Biochemist: The target is a GFA family protein from Pseudomonadota, possibly just one domain of it.

Target: MTANVEGNPMTRGSCFCGAVKFQFSGEMTPIQYCHAERCRKSSGAAAAVEALAPIEGFEWVSGEDNLTHFEAPLLDKPPAYRKSFCSTCGSPMPSELDGLPYMFINPGVLDDDPGSRPFRHAFTAQKACWHEITDQLPQHEALPDGPNVDTLKE

Starting minibinder: GLEEIFDAVTALSHAEPDELPGAIERTKRDIKRREKNVKDDRDLRIIEGLKIILKALEKKYNN

Modelled complex:
């Protein structure tokens, strides 16, 4: 892990071809595996690998102008956020969540260890029929109820 | 923990209309719980992030 001019630790990332590079100093969330059909189609993988980082401390190092953005339409069904990717190689790149102070990041494009680790599988009812989950992480068939355990103790 | 932020964002992205009231109430409870237990600036930033996401959930539910 490197540091910016102010000495803050930085997490770096880049696309497959190297045309786009970014870094951020904020704390990344734990990593979610999303098995929803939209997440699978957006990523082309068995599940999307997802995390969030604060916009504060995020910066494009180079190649921001080489991004293509796809905006999901506002529909009866999610998602309602942008997908960003390198126009040269197609690698998914961080995207802003409209009106929120977070960048959406697929950790597979990171060049440094972010420290964060996977914490759950979401939307496993829509899991690809050919894929088997083999870890011991919590699995949620639909929308996760996550760390809101205090409501169960009422 | 930053799990509450991800829970709220996941709901904003994936909740069906009939799931939004529950997500809104859960996010409100998370904010209240965090406000009772503020220890440092990190806690304050998490609370502020949750409040911004809560407003987005409420807007989506009402529109």

Where is the site?

Structural biologist: It spans strands and surrounding loops of the target. The binder's first helix lies across it, with support from the second and third. Every structure and binding effect here is a computed prediction, not a measurement.

Biochemist: With the starting binder as the baseline, take H14F+I52V. H14 in helix 1 touches target F123, and I52 in helix 3 meets target L100 and P101. Is that affinity-enhancing, affinity-reducing or neutral?

Structural biologist: Neutral, by prediction, so the baseline stays. F14 adds target C34, A36 and R38, while the smaller V52 keeps the old contacts. The extra reach brings no evident benefit in this pair.

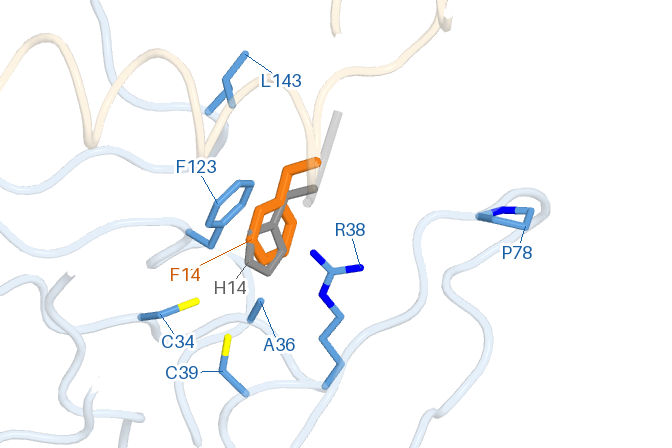
H14F, old side chain gray and new orange, with target residues including C34, R38 and F123 in blue. The close-ups each come from a single predicted structure, whose polar contacts are dashed; the description keeps to bonds found in a majority of the models.

Biochemist: In helix 2, E19 rests against target L143, and R26 grazes target L143, P144 and D145. Is E19L+R26M better, worse or the same?

Structural biologist: Far worse in predicted binding. The complex cannot be modelled reliably, so there are no new contacts to interpret. Both substitutions remove a charge, but either could be responsible.

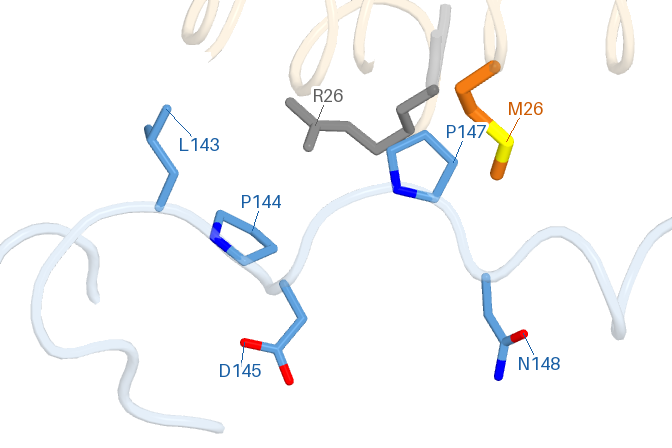
R26M with target L143, P144 and D145.

Biochemist: I5 in helix 1 lies against target Y102. Does I5M tend to improve or spoil binding?

Structural biologist: It is predicted to spoil it badly. M5 still meets Y102, and binder R26 gains target D145, but binder T10 loses target F123. Isoleucine's compact, branched shape may seat the helix better than flexible methionine does.

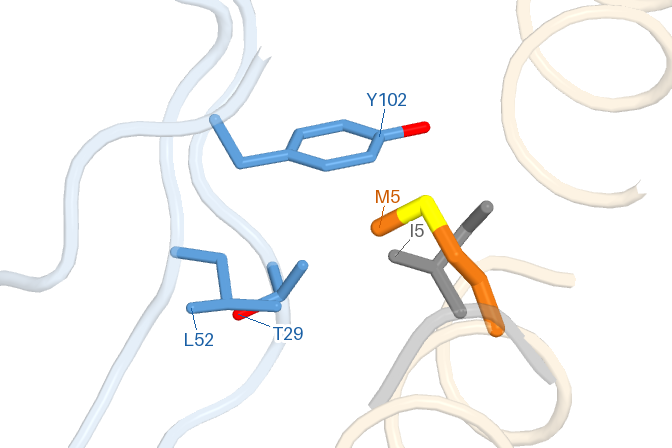
I5M with target T29, L52 and Y102.

Biochemist: On the same helix, E3 touches target F119 and A11 touches target L143. If I order E3R+A11Q, should I expect better or worse binding?

Structural biologist: Worse; predicted binding drops. Both keep their partners, and binder F6 gains target T29, but binder T10 again loses target F123. The charge reversal or the added bulk might shift the helix.

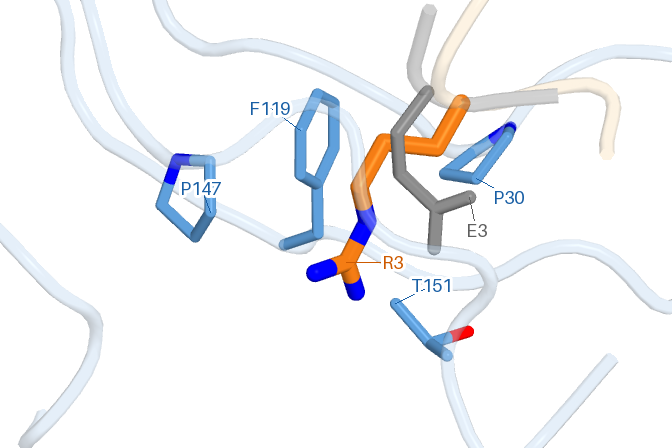
E3R with target P30, F119 and P147.

Biochemist: L2, at the start of helix 1, contacts target E27 and T29. How should L2I rank against the baseline?

Structural biologist: Far below it in predicted binding. I2 keeps those partners, and binder V9 gains target L97, while binder T10 loses target F123. Branching nearer the backbone may disturb the fit, though the contacts hardly explain so large a drop.

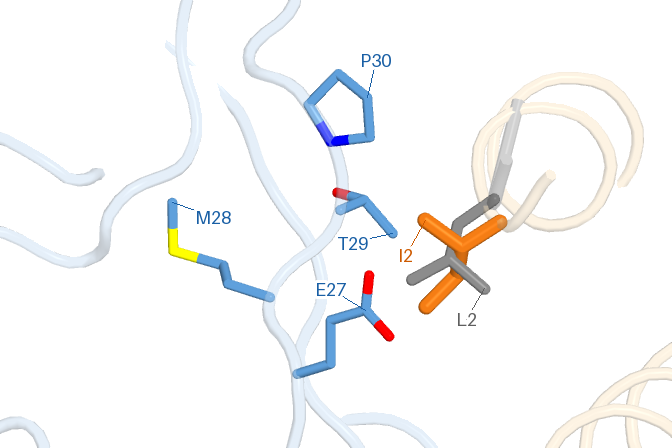
L2I with target E27, M28, T29 and P30.

Biochemist: D7 in helix 1 forms a salt bridge with target R120 and leans on target P147. How would you classify D7S?

Structural biologist: As affinity-enhancing in the prediction, and it becomes the baseline. S7 hydrogen-bonds to R120 and gives up P147, while binder R26 gains target D145. A small hydroxyl may satisfy the arginine with less crowding, and it costs less to strip of water than a carboxylate.

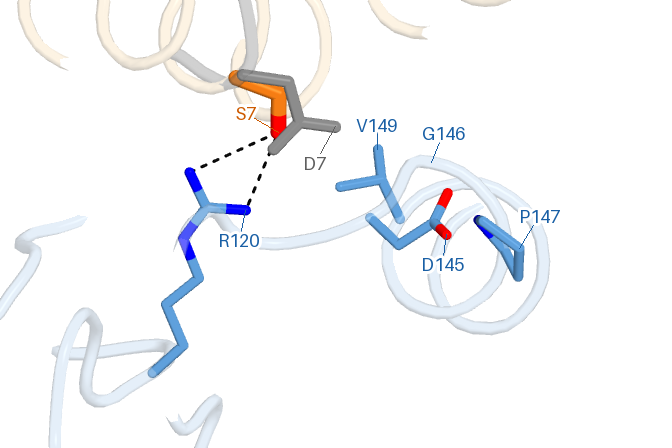
D7S with target R120, G146 and P147.

Biochemist: Also in helix 1, F6 sits among target Q32, E50, A51, L52 and F119, and S13 has a backbone hydrogen bond with target R38. Is F6M+S13Y better, worse or the same?

Structural biologist: Better, as computed, so both join D7S in the baseline. M6 keeps the same neighbors, Y13 lies against target P79 and L97, and binder I5 gains target T29. Methionine may adapt to its partly polar pocket, and tyrosine covers a nonpolar patch, but the credit cannot be divided.

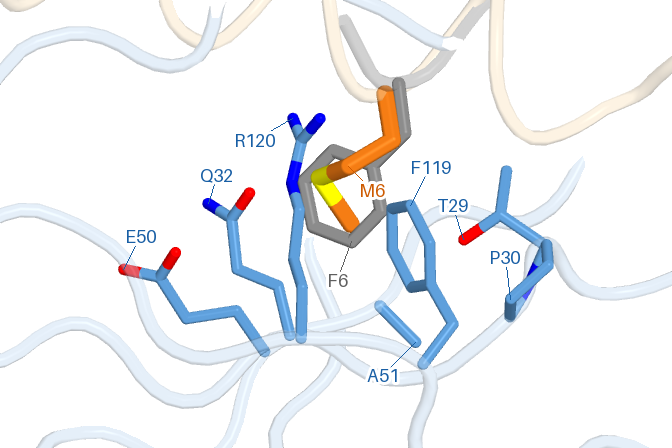
F6M with target Q32, E50, A51 and F119.

Biochemist: E3 now touches target P30 as well as F119, and A11 still meets target L143. Does E3F+A11N improve or spoil binding?

Structural biologist: It seems to do neither in the prediction, and the baseline stands. F3 adds target N148 and D150, while N11 only brushes target L143 and P144. A gain might offset a loss, or neither may matter much.

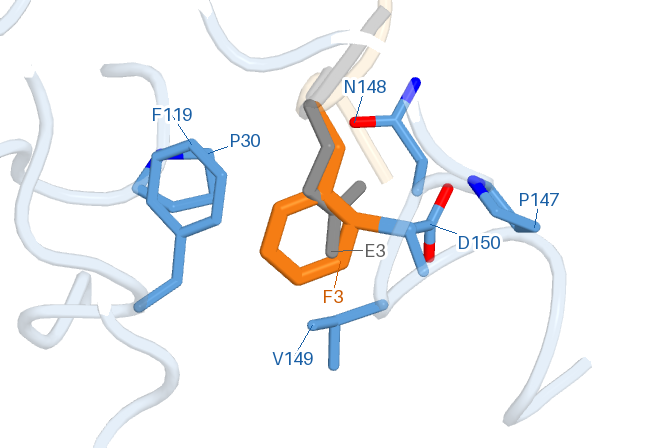
E3F with target P30, F119, N148 and D150.

Biochemist: A15, in the loop after helix 1, only grazes target L143. If I order A15W, what should I expect?

Structural biologist: Weaker predicted binding. W15 reaches target F123, A142, L143 and P147. Binder T10 gains L143, but binder A11 and E19 lose it, and binder I5 loses target T29. The big ring probably displaces contacts that were already useful.

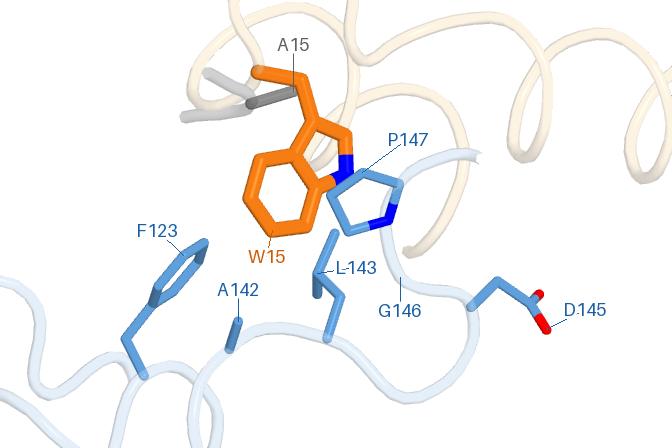
A15W with target F123, A142, L143 and P147.

Biochemist: H14 contacts target F123, and R34 in helix 2 has no lasting partner on the target. Where does H14F+R34L rank?

Structural biologist: Level with the baseline in the prediction, so neither is kept. F14 adds target C39, and L34 stays out of the interface, which probably explains why losing that charge is tolerated.

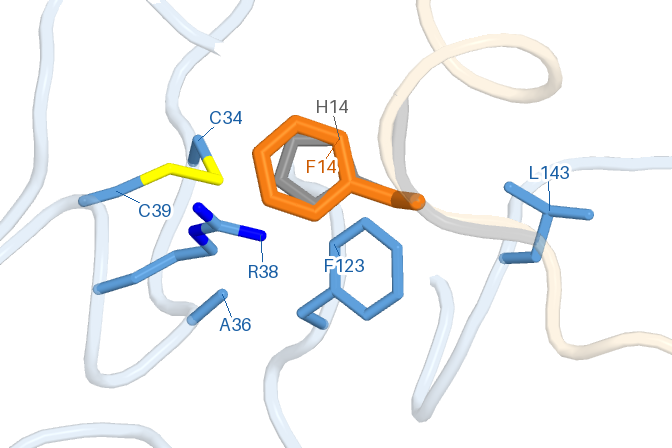
H14F with target C39, F123 and L143.

Biochemist: In helix 2, E19 touches target L143 and R26 now touches target D145. How would you classify E19I+R26F?

Structural biologist: Affinity-reducing, as modelled. I19 only skims target L143 and D145, F26 moves to target L152, and binder I5 loses target T29. Removing a positive charge beside an aspartate could hurt, although the change at 19 might matter as much.

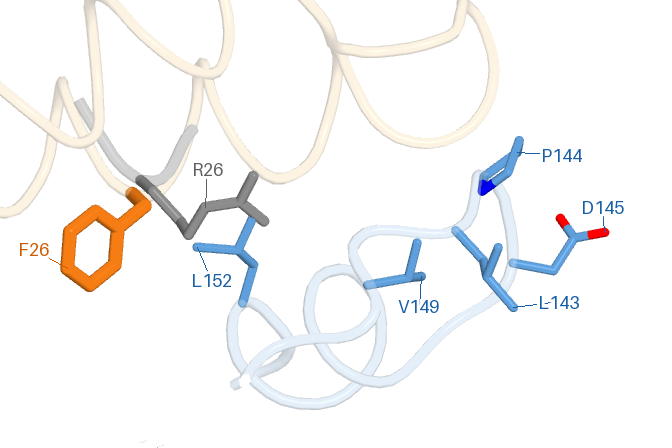
R26F with target L143, D145 and L152.

Biochemist: Consider H14F+I52A, with H14 on target F123 and I52 on target L100 and P101. Better, worse or the same?

Structural biologist: About the same in predicted binding, so the baseline holds. F14 adds target A36 and C39. A52 retains only P101, and binder M6 loses target L52. Bulk at binder position 52 looks dispensable, at least alongside F14.

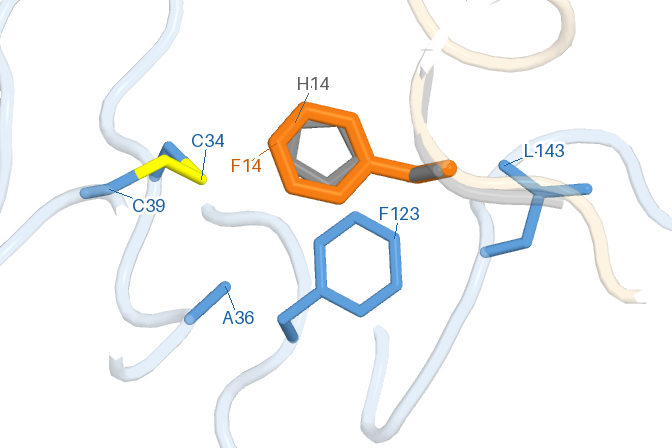
H14F with target A36, C39 and F123.

Biochemist: R26 meets target D145, and Y61 in helix 3 just brushes target K77. Does R26K+Y61H improve or spoil binding?

Structural biologist: Neither, by prediction, and it is not carried forward. Both contacts persist. Lysine preserves the positive charge near the aspartate, and position 61 is probably too peripheral to matter much.

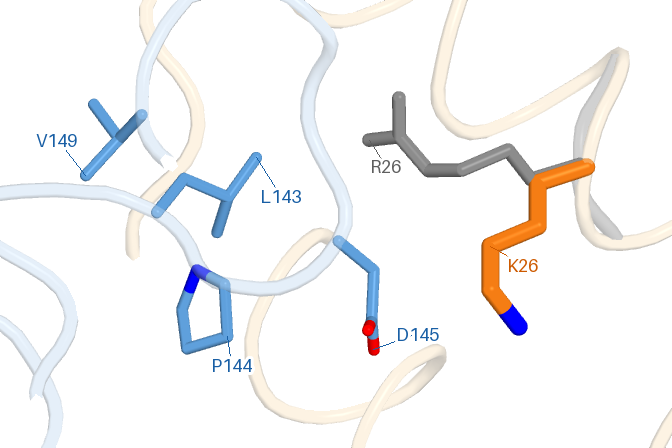
R26K with target P144, D145 and V149.

Biochemist: I5 sits against target T29 and Y102 in this baseline. If I order I5F, should it bind better or worse?

Structural biologist: Worse; computed binding falls. F5 keeps Y102 but trades T29 for target L52. Binder L2, M6 and R45 gain target P30, T29 and P54 respectively, while binder M6 loses target A51 and binder I52 loses target P101. The ring seems to shift the interface, and like methionine it lacks isoleucine's compact shape.

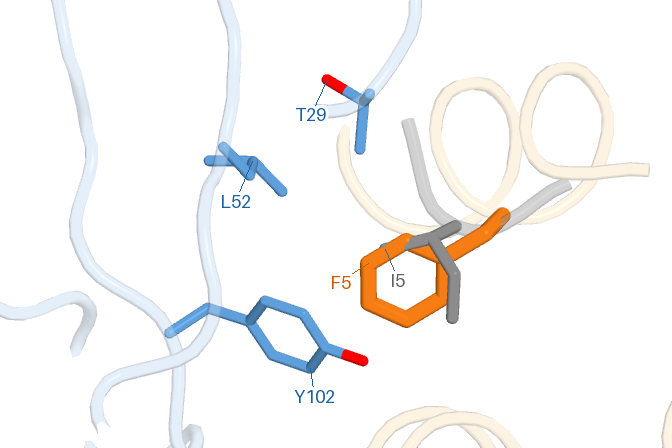
I5F with target T29, L52 and Y102.

Biochemist: H14F+I53V changes the histidine on target F123 and a helix 3 isoleucine on target L100. How does it rank?

Structural biologist: Level in predicted binding, leaving the baseline unchanged. F14 spreads over target C34, A36, R38, C39 and F123, while binder I5 loses target T29. V53 still reaches L100, so a shorter branched side chain apparently suffices.

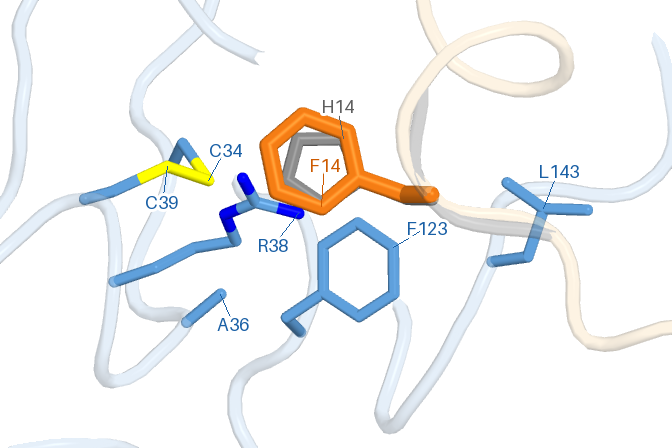
H14F with target C34, A36, R38, C39 and F123.

Biochemist: How would you classify H14F+R26K, where the old residues touch target F123 and D145 respectively?

Structural biologist: Neutral, as computed, and neither is adopted. F14 adds target C39, and K26 stays beside D145, again suggesting that either basic residue can serve.

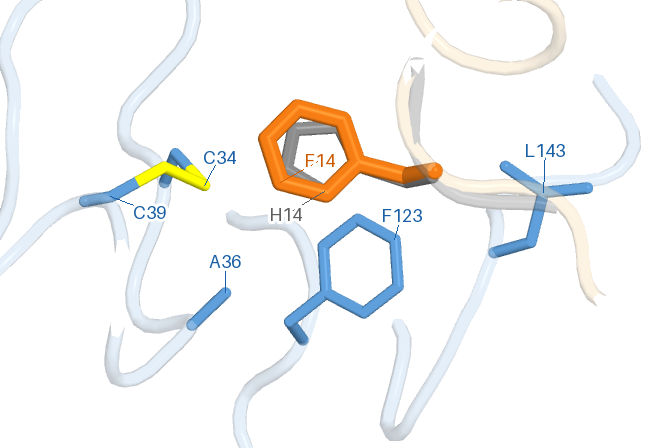
H14F with target C34, C39 and F123.

Biochemist: And H14F alone, replacing the histidine against target F123: better, worse or the same?

Structural biologist: The same in predicted binding, so histidine stays. F14 keeps F123 and adds target A36 and C39. Either ring seems adequate, which also makes it less likely that F14 was masking harmful partners in the paired designs.

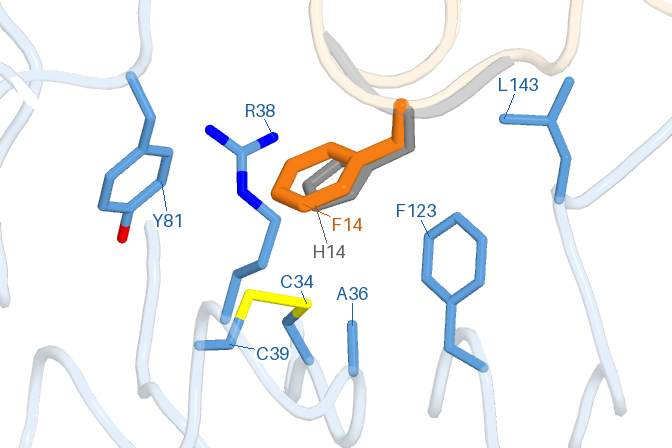
H14F with target A36, C39, Y81 and F123.

Biochemist: Which design is best overall?

Structural biologist: The one carrying F6M+D7S+S13Y. Its predicted binding is far better than the starting binder's, and its interface is modelled with confidence.

Final design: GLEEIMSAVTALYHAEPDELPGAIERTKRDIKRREKNVKDDRDLRIIEGLKIILKALEKKYNN

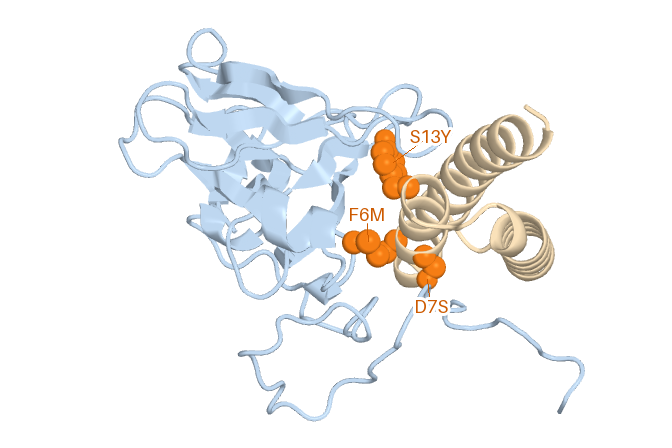
The whole final complex, target pale blue and binder pale orange, with side chains that differ from the start as orange spheres.

Biochemist: What does this target want from a binder?

Structural biologist: The predictions favor an interface carried by helix 1. Keep leucine at binder position 2, against target E27 and T29, and isoleucine at 5, against target T29 and Y102. Serine at 7 is favored over aspartate for meeting target R120. Methionine at 6, between target Q32, L52 and F119, is favored together with tyrosine at 13, on target P79 and L97. Binder V9 and T10 are never varied, but they supply nonpolar contact with target L52 and L97 and a hydrogen bond to target Q32, respectively.

Around that core, the predictions accept either histidine or phenylalanine at binder position 14, arginine or lysine at 26 near target D145, and smaller nonpolar residues at 52 or 53, tested alongside F14. They disfavor isoleucine at 2, methionine or phenylalanine at 5, tryptophan at 15, the E3R+A11Q pair, and making 19 and 26 hydrophobic together. Added contacts alone are a poor guide, since bulkier side chains often touch more of the target without improving predicted binding.